Side-chain swaps in a minibinder against a HAD family phosphatase

The target was a HAD family phosphatase from Planctomycetota.

Target sequence: MQQGDDRKPVNPQPMKVICFDFGGVLVRICRSWEEACAKAGIDSEQLGLPAVDMLVASGHAARFQRGEIPFDDFIQNEVERLENRFTPEQLRAIHASWLIEEVGEMTPLIMRLNALGLITASLSNTDPEHWKSLSEMSVIRALQIPGLSFEYGLLKPDPAIYHEAESRFNASGSSILFFDDLPENIEGAVRCGWNAVLIDPLQPAVAQVERGLEAFGIEI

Starting binder sequence: MRNRENLTPAERQQARKEYTLLNVETIFLFEELRAEIESGDPDEERIEELREEIREKRAELDEYVDALGGVGNHKQIFAPYISLL

This is the structural model for those sequences.
Amino acid sequence: MQQGDDRKPVNPQPMKVICFDFGGVLVRICRSWEEACAKAGIDSEQLGLPAVDMLVASGHAARFQRGEIPFDDFIQNEVERLENRFTPEQLRAIHASWLIEEVGEMTPLIMRLNALGLITASLSNTDPEHWKSLSEMSVIRALQIPGLSFEYGLLKPDPAIYHEAESRFNASGSSILFFDDLPENIEGAVRCGWNAVLIDPLQPAVAQVERGLEAFGIEI
Amino acid sequence: MRNRENLTPAERQQARKEYTLLNVETIFLFEELRAEIESGDPDEERIEELREEIREKRAELDEYVDALGGVGNHKQIFAPYISLL
Repeated sequence: MQQGDDRKPVNPQPMKVICFDFGGVLVRICRSWEEACAKAGIDSEQLGLPAVDMLVASGHAARFQRGEIPFDDFIQNEVERLENRFTPEQLRAIHASWLIEEVGEMTPLIMRLNALGLITASLSNTDPEHWKSLSEMSVIRALQIPGLSFEYGLLKPDPAIYHEAESRFNASGSSILFFDDLPENIEGAVRCGWNAVLIDPLQPAVAQVERGLEAFGIEI
Repeated sequence: MRNRENLTPAERQQARKEYTLLNVETIFLFEELRAEIESGDPDEERIEELREEIREKRAELDEYVDALGGVGNHKQIFAPYISLL
């Protein structure tokens, strides 16, 4: 009888791809509309709307993140949805302010993963306007395959985006380790056969990623 | 499987997937509990059902962490919600 009795269960595949979300993992982002307004220098008392309405994701944002509409159309649609309480210029500024800064400590971690022969990738719900800033960040430039929702035409946690990512990464889900701070995105990944670690965005990302890598047998 | 002390590599990977899904499910239950407590018409029976289910899942998560060598982050993740119990 040979080692590794293959009458099932299935033997795990070695990790091939380490995949990261951007916001909350590689990039610090605002955590509220009020914070984004304040960073943009806009008085959030202009709202006049219940805070709940500002927290509801709009279909316009989803279309923008799927690459279905340009930035100008997204902004105009949001002006109308928010009942003209903000000018287009204010909404553009708020959108830009959402990105705070890269998690710089992740850059050398990603470079070490690259040196180990692993494929480093991302899978992000993002838009072409934010990508202008994101693509200039050292932590993002260190990635081998930036997976972007607006290029794939799909959003996490839709199962289709994980399947698209597998094709783009040339890897099966069982060989992918995914880090994301949103529970629904983690659930979507695991249900598609990926390995995944939920990140707490209120704690330092580097230590959590290092622990996740160690848990899956990756020494850096 | 949760009570096994020496998992094969395949069993360990499966247990980590199960832990991850249970962790996420428990977060969703905490969110549902918070929404019910903060509603304009809280259902006390539903609240207690959610609390009991969450306690059971937290105990199960602890068992997974023990089987997986002490590695898991659910206690850190749940800290902001604990006052709801």

All structures and outcomes here were computed by a prediction model, not measured, and real binding may differ.

The first round made K17V, T20I and N73Y in the starting binder. K17 and T20 had both rested on target V190, and the three residues had hydrogen-bonded to the target backbone at G193, A196 and L198, respectively. The bottom line was far poorer predicted binding. No reliable pose emerged. The swaps removed or reshaped three polar side chains, possibly disrupting those bonds, but their effects could not be separated.

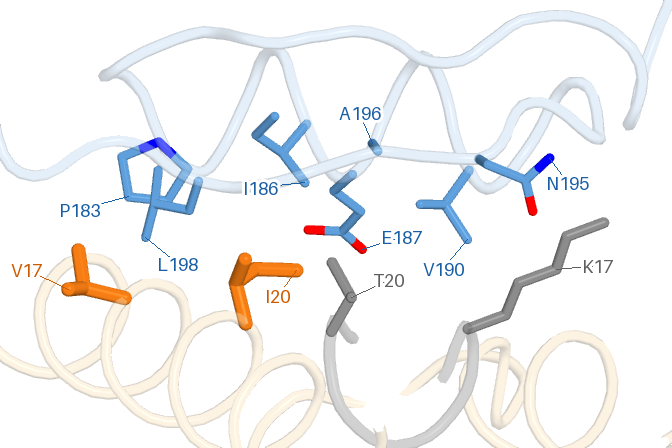
T20I and K17V near target V190 and A196, with old side chains in gray, new ones in orange and target residues in blue. Each close-up shows one of several predicted models, with close polar atoms joined by dashes; the text follows the consensus of the predictions, so the two can differ.

The starting binder remained the parent, the best design so far, for K17L, V24S and G72A. K17 had contacted target V190 and G193, V24 had sat against target P183, I186 and E187, and loop residue G72 had grazed target R211. Modeling suggested that the binder lost much of its affinity. Again it could not be placed with confidence. A small, polar serine may have covered the proline and isoleucine poorly, though either other swap could have contributed.

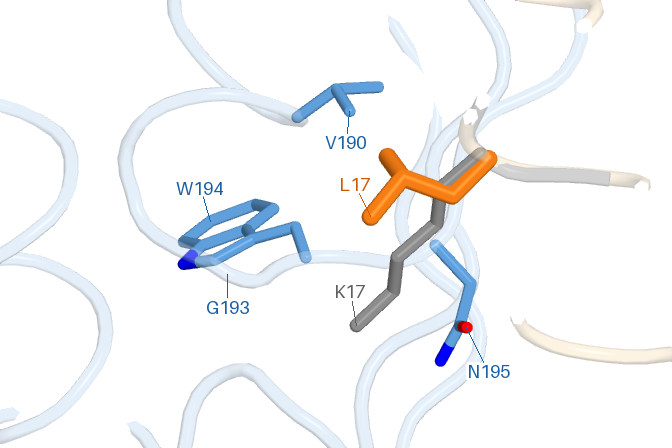
K17L, laid onto the parent's pose, near target V190 and G193.

Next came P80R, in the binder's third helix, where the proline had made no lasting contact. The model suggested that this swap enhanced recognition of the target. R80 formed a salt bridge with target D200 and lay against target L202, while binder K17 picked up target N195. Arginine probably suited the spot because its long stem can pack against leucine while its charged tip reaches aspartate. This variant became the parent.

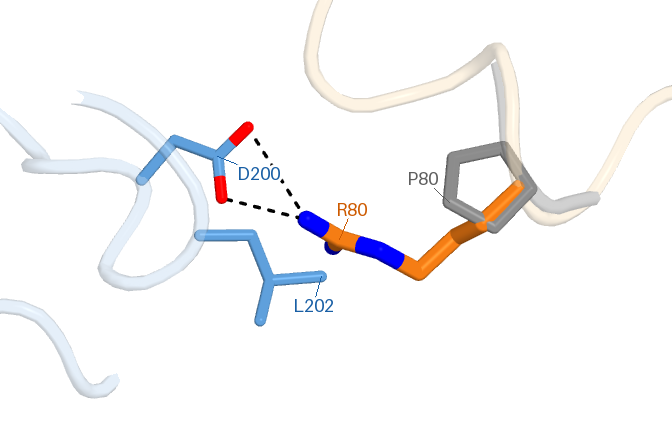
P80R with target D200 and L202.

I27V, I77M and R80V followed. I27 had touched target P183, I77 had covered target L198 and D200, and R80 had engaged target D200 and L202. Carrying these swaps, the binder was predicted to bind far worse than the parent. V27 kept its contact and M77 added target I199, but V80 no longer held the target. Binder K17 also lost target V190, and V24 lost target E187. Giving up the arginine's reach was one plausible cause.

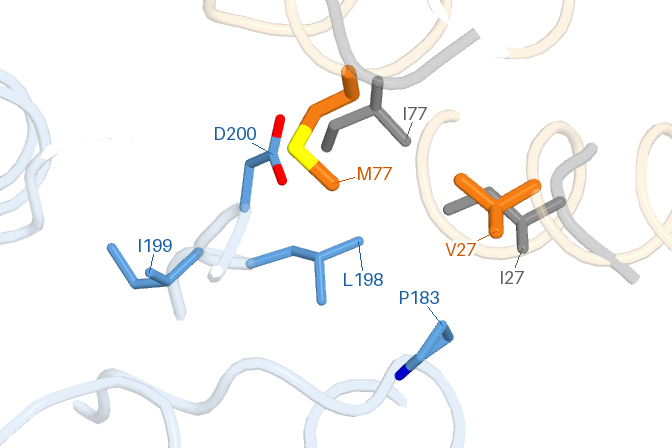
I77M and I27V with target P183, L198, I199 and D200.

The next round combined N23D, I77V and R80A. N23 had only brushed target L198, while I77 and R80 had together spanned target L198, D200 and L202. This variant was a much weaker predicted binder than the parent. D23 stayed marginal, V77 merely skimmed target D200, and A80 made no stable contact. Binder F78 moved against D200, but shortening two side chains probably left this patch poorly covered.

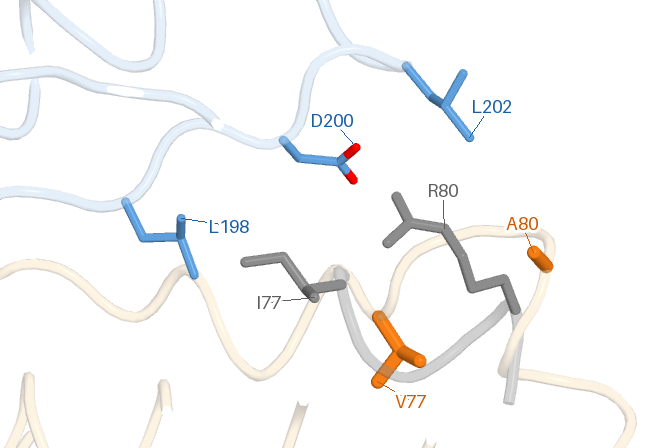
I77V and R80A with target L198, D200 and L202.

Q14E, R16F and F28Y all fell in the first helix. Q14 had made no regular contact, R16 had leaned on target A215 and F216, and F28 on target P183 and E184. The bottom line was improved predicted binding. E14 stayed clear of the target, F16 settled against target V197 and F216, and Y28 kept P183 while trading E184 for a hydrogen bond to target E187. Binder V71 also gained target A215. A ring on a hydrophobic patch and a hydroxyl beside a glutamate both made chemical sense, but neither was tested alone. All three swaps were carried into the new parent.

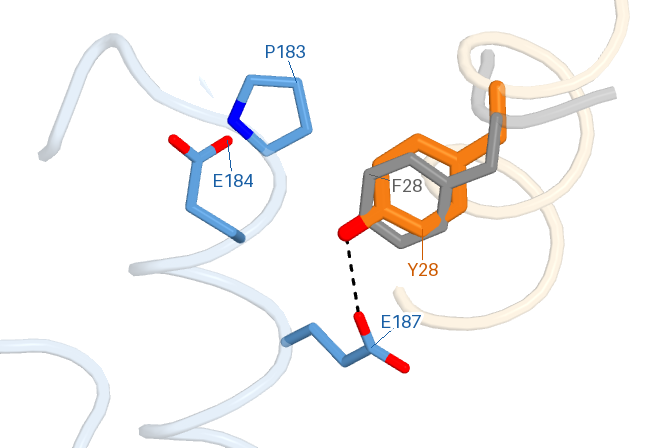
F28Y with target P183, E184 and E187.

V24F, I27A and Y28F then changed three residues that had all touched target P183, with V24 also meeting target I186 and Y28 bonding to target E187. Modeling suggested a large loss of affinity, and gave no dependable pose. Since F28 had been compatible with the earlier poses, crowding at position 24 or lost packing at 27 seemed likelier causes.

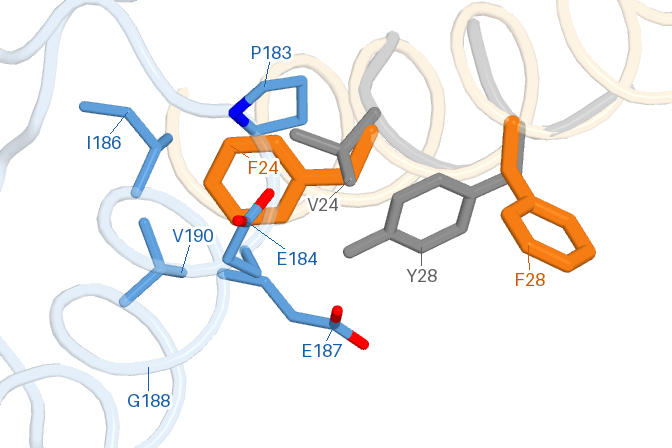
V24F and Y28F, laid onto the parent's pose, near target P183, I186 and E187.

K17Y, I27V and Y28H came next. K17 had contacted target V190 and G193, I27 and Y28 had shared target P183, and Y28 had bonded to target E187. The model suggested that the swaps greatly hindered recognition. Y17 kept V190 but reached toward target R7 and P9, bonding to the backbone of R7 instead of G193. V27 still met P183, whereas H28 hardly reached P183 or E187. Binder V71 and I77 lost contacts too, so the new interactions apparently did not offset the loosening elsewhere.

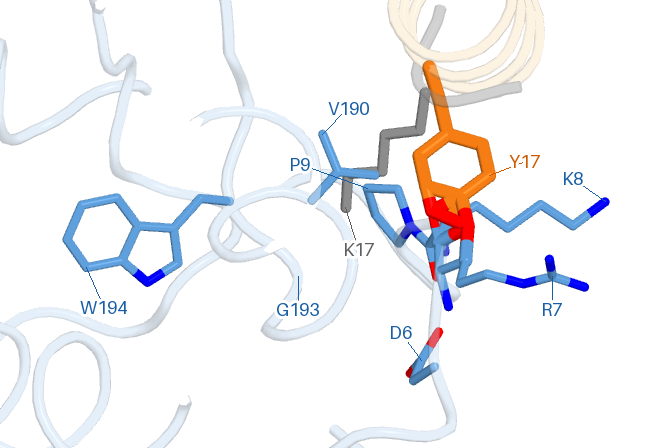
K17Y with target R7, P9, V190 and G193.

I82D altered a third-helix residue that had no consistent target contact. Carrying it, the binder was expected to bind like the parent. D82 also stayed off the target, which probably explained why the added charge mattered little. The swap was not kept.

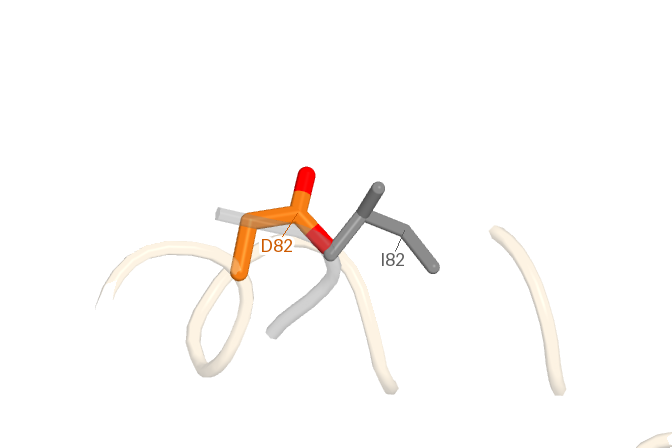
I82D, with no target residue close enough to be drawn.

Another round brought E11F, V24L and Y28T. Binder E11 had been clear of the target, V24 had packed against target P183 and I186, and Y28 had contacted target P183 and E187. This variant was predicted to be a far weaker binder. Its placement was uncertain. Leucine may have fitted poorly in the valine's space, and threonine was probably too short to replace tyrosine.

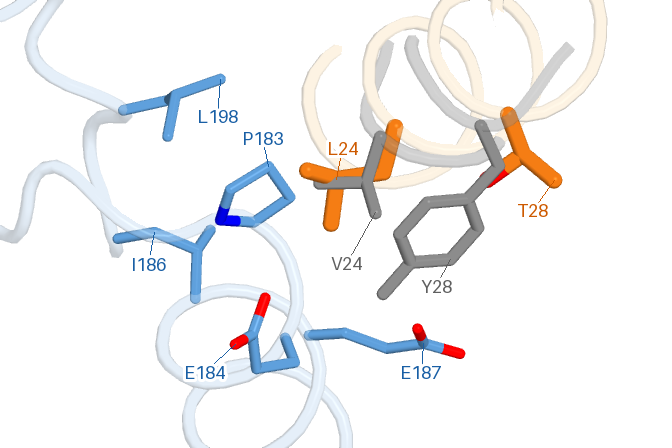
V24L and Y28T near target P183, I186 and E187.

F16H replaced the ring that had rested on target V197 and F216. The bottom line was essentially unchanged predicted binding. H16 kept F216 but not V197, and binder R12 lost its hydrogen bond to the backbone of target A215. Position 16 thus seemed to tolerate a smaller, more polar ring. The parent kept F16.

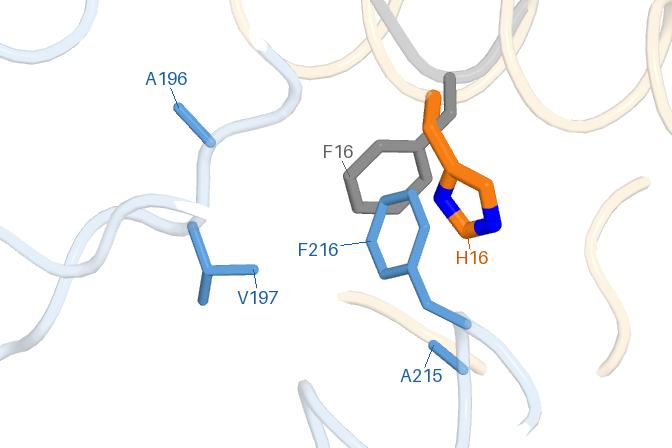
F16H with target V197, A215 and F216.

P9I, E14N and L21V were tried together. Binder P9 had touched target P12, E14 had been free of the target, and L21 had stretched across target E187, V190 and R191. Modeling suggested that affinity fell sharply. I9 only grazed target P12, N14 remained uninvolved, and V21 reached just V190, while binder Q13 shifted from target P12 to F216. Valine was probably too short at position 21, although the thinner packing at position 9 may also have counted.

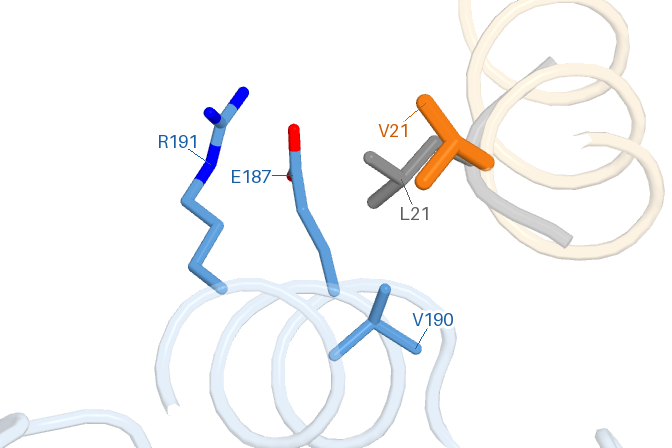
L21V with target E187, V190 and R191.

The following round made K17Y, V24L and N73S. K17 and N73 had bonded to the target backbone at G193 and L198, and V24 had met target P183 and I186. The model suggested severely hindered recognition, with no trustworthy pose. Y17 had allowed a pose earlier, so the larger residue at 24 or the shorter one at 73 may have been what unseated the binder.

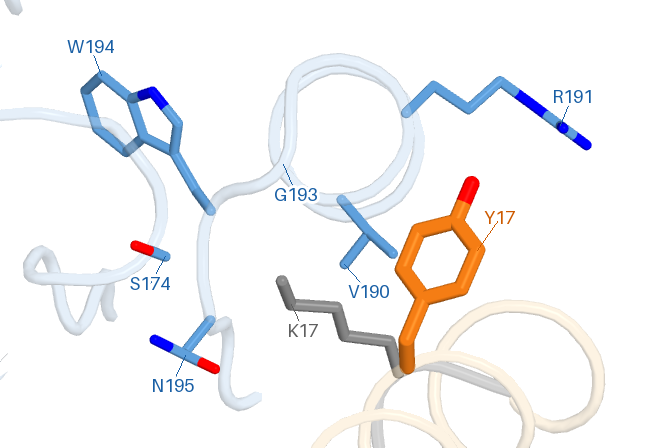
K17Y, laid onto the parent's pose, near target V190 and G193.

L21A, on its own, shortened the leucine that had covered target E187, V190 and R191. Carrying it, the binder was predicted to bind far worse than the parent. A21 made no lasting contact and the pose shifted. Binder K17 and T20 both left target V190, and K17 lost its bond to target G193. The leucine therefore appeared to hold its neighbors in place as well as supplying its own packing.

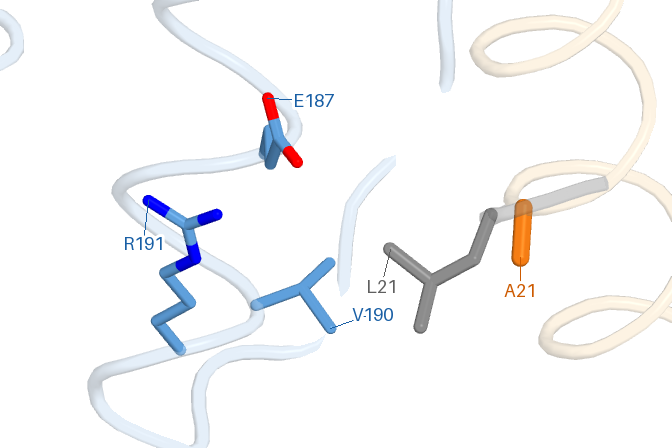
L21A with target E187, V190 and R191.

Then came P9Y, E11D and I77M. Binder P9 had rested on target P12, E11 had lacked a partner, and I77 had packed against target L198. The variant was a much weaker binder in the prediction. Y9 lightly brushed target P12, Q13, M15 and F216, D11 stayed unengaged, and M77 spread over target L198, I199 and D200. These contacts did not clearly explain so large a drop.

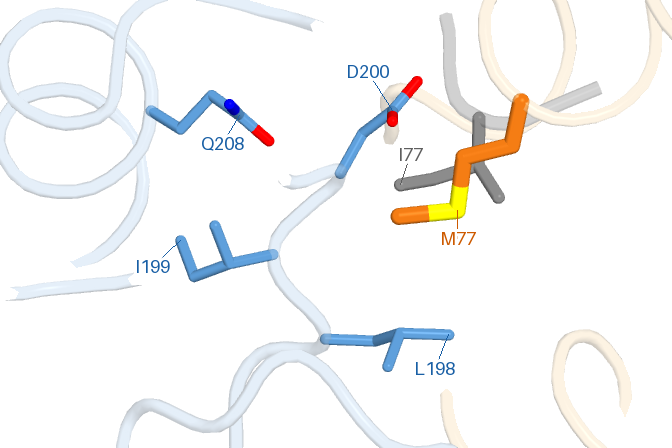
I77M with target L198, I199 and D200.

A10E changed a binder residue that had just skimmed target N11 and P12. The bottom line was predicted binding about level with the parent's. E10 lay against target V10 and P12, and binder K17 regained target N195. Extra contact with this target loop apparently added little, and the swap was not kept.

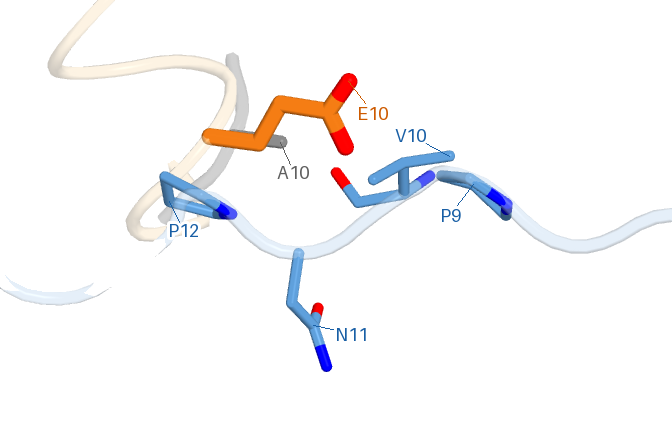
A10E with target V10, N11 and P12.

L21F, V24I and I77E altered three hydrophobic contacts: L21 with target E187, V190 and R191, V24 with target P183 and I186, and I77 with target L198. Modeling suggested that the binder lost a great deal of affinity. No convincing pose was found. Added bulk at 21 and 24 may have crowded the target helix, and E77 would have put a negative charge near target D200.

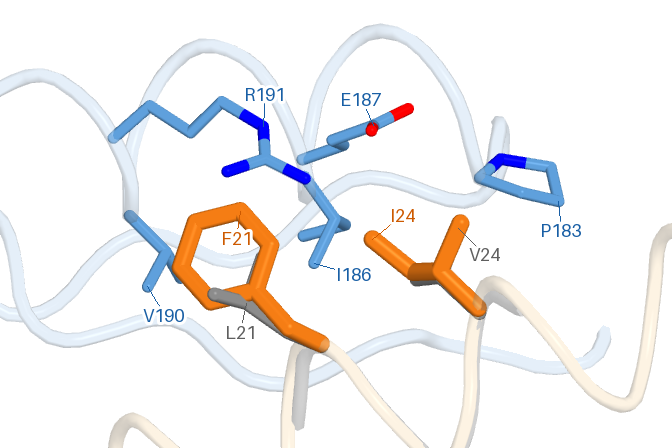
V24I and L21F, laid onto the parent's pose, near target P183, I186, E187 and V190.

V24Y was a lone swap of the valine seated on target P183 and I186. The model suggested that it strongly hindered recognition, leaving no reliable pose. Tyrosine was probably too large for the space. Every variant with serine, phenylalanine, leucine or isoleucine here had also lacked a firm pose, consistent with a snug site suited to valine, although those all carried other swaps.

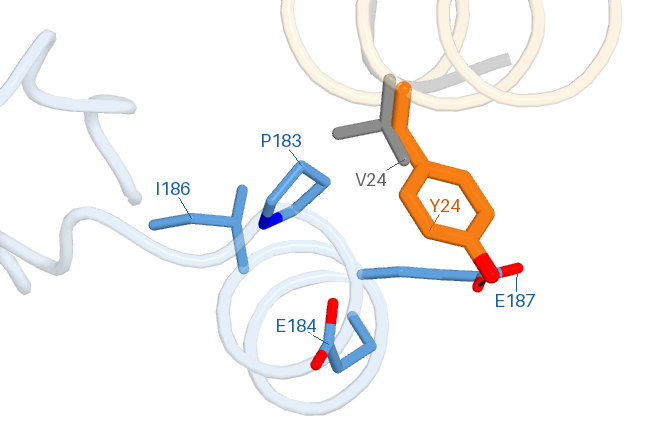
V24Y near target P183, I186 and E187.

The best design overall carried Q14E, R16F, F28Y and P80R. It had a confidently modeled interface and was predicted to bind far better than the starting binder.

Final binder sequence: MRNRENLTPAERQEAFKEYTLLNVETIYLFEELRAEIESGDPDEERIEELREEIREKRAELDEYVDALGGVGNHKQIFARYISLL

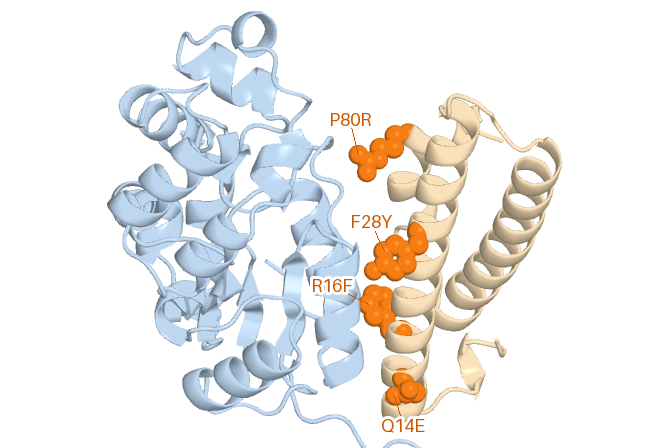
The final complex, with the target in pale blue, the binder in pale orange and side chains that differ from the start as orange spheres.

The predictions favored a binder whose first helix fitted closely along the target helix from P183 to R191. The clearest preferences were for leucine at binder position 21, long enough to span target E187, V190 and R191, and compact valine at 24, against target P183 and I186. Beside them, the best design had I27 and Y28 on target P183, with the tyrosine bonding to E187. Either phenylalanine or histidine served at 16, against target F216.

In the third helix, the predictions favored arginine at 80, which kept its packing on target L202 in the final model, though the salt bridge to D200 was no longer evident. They also supported keeping binder K17, T20 and N73 for their bonds to the target backbone, I77 on target L198 and P9 on target P12, although these were only ever changed in combination. Positions 10 and 82 each tolerated an acidic side chain. The changes the predictions argued against most were shortening 21, enlarging 24 and, less directly, putting a small residue at 80.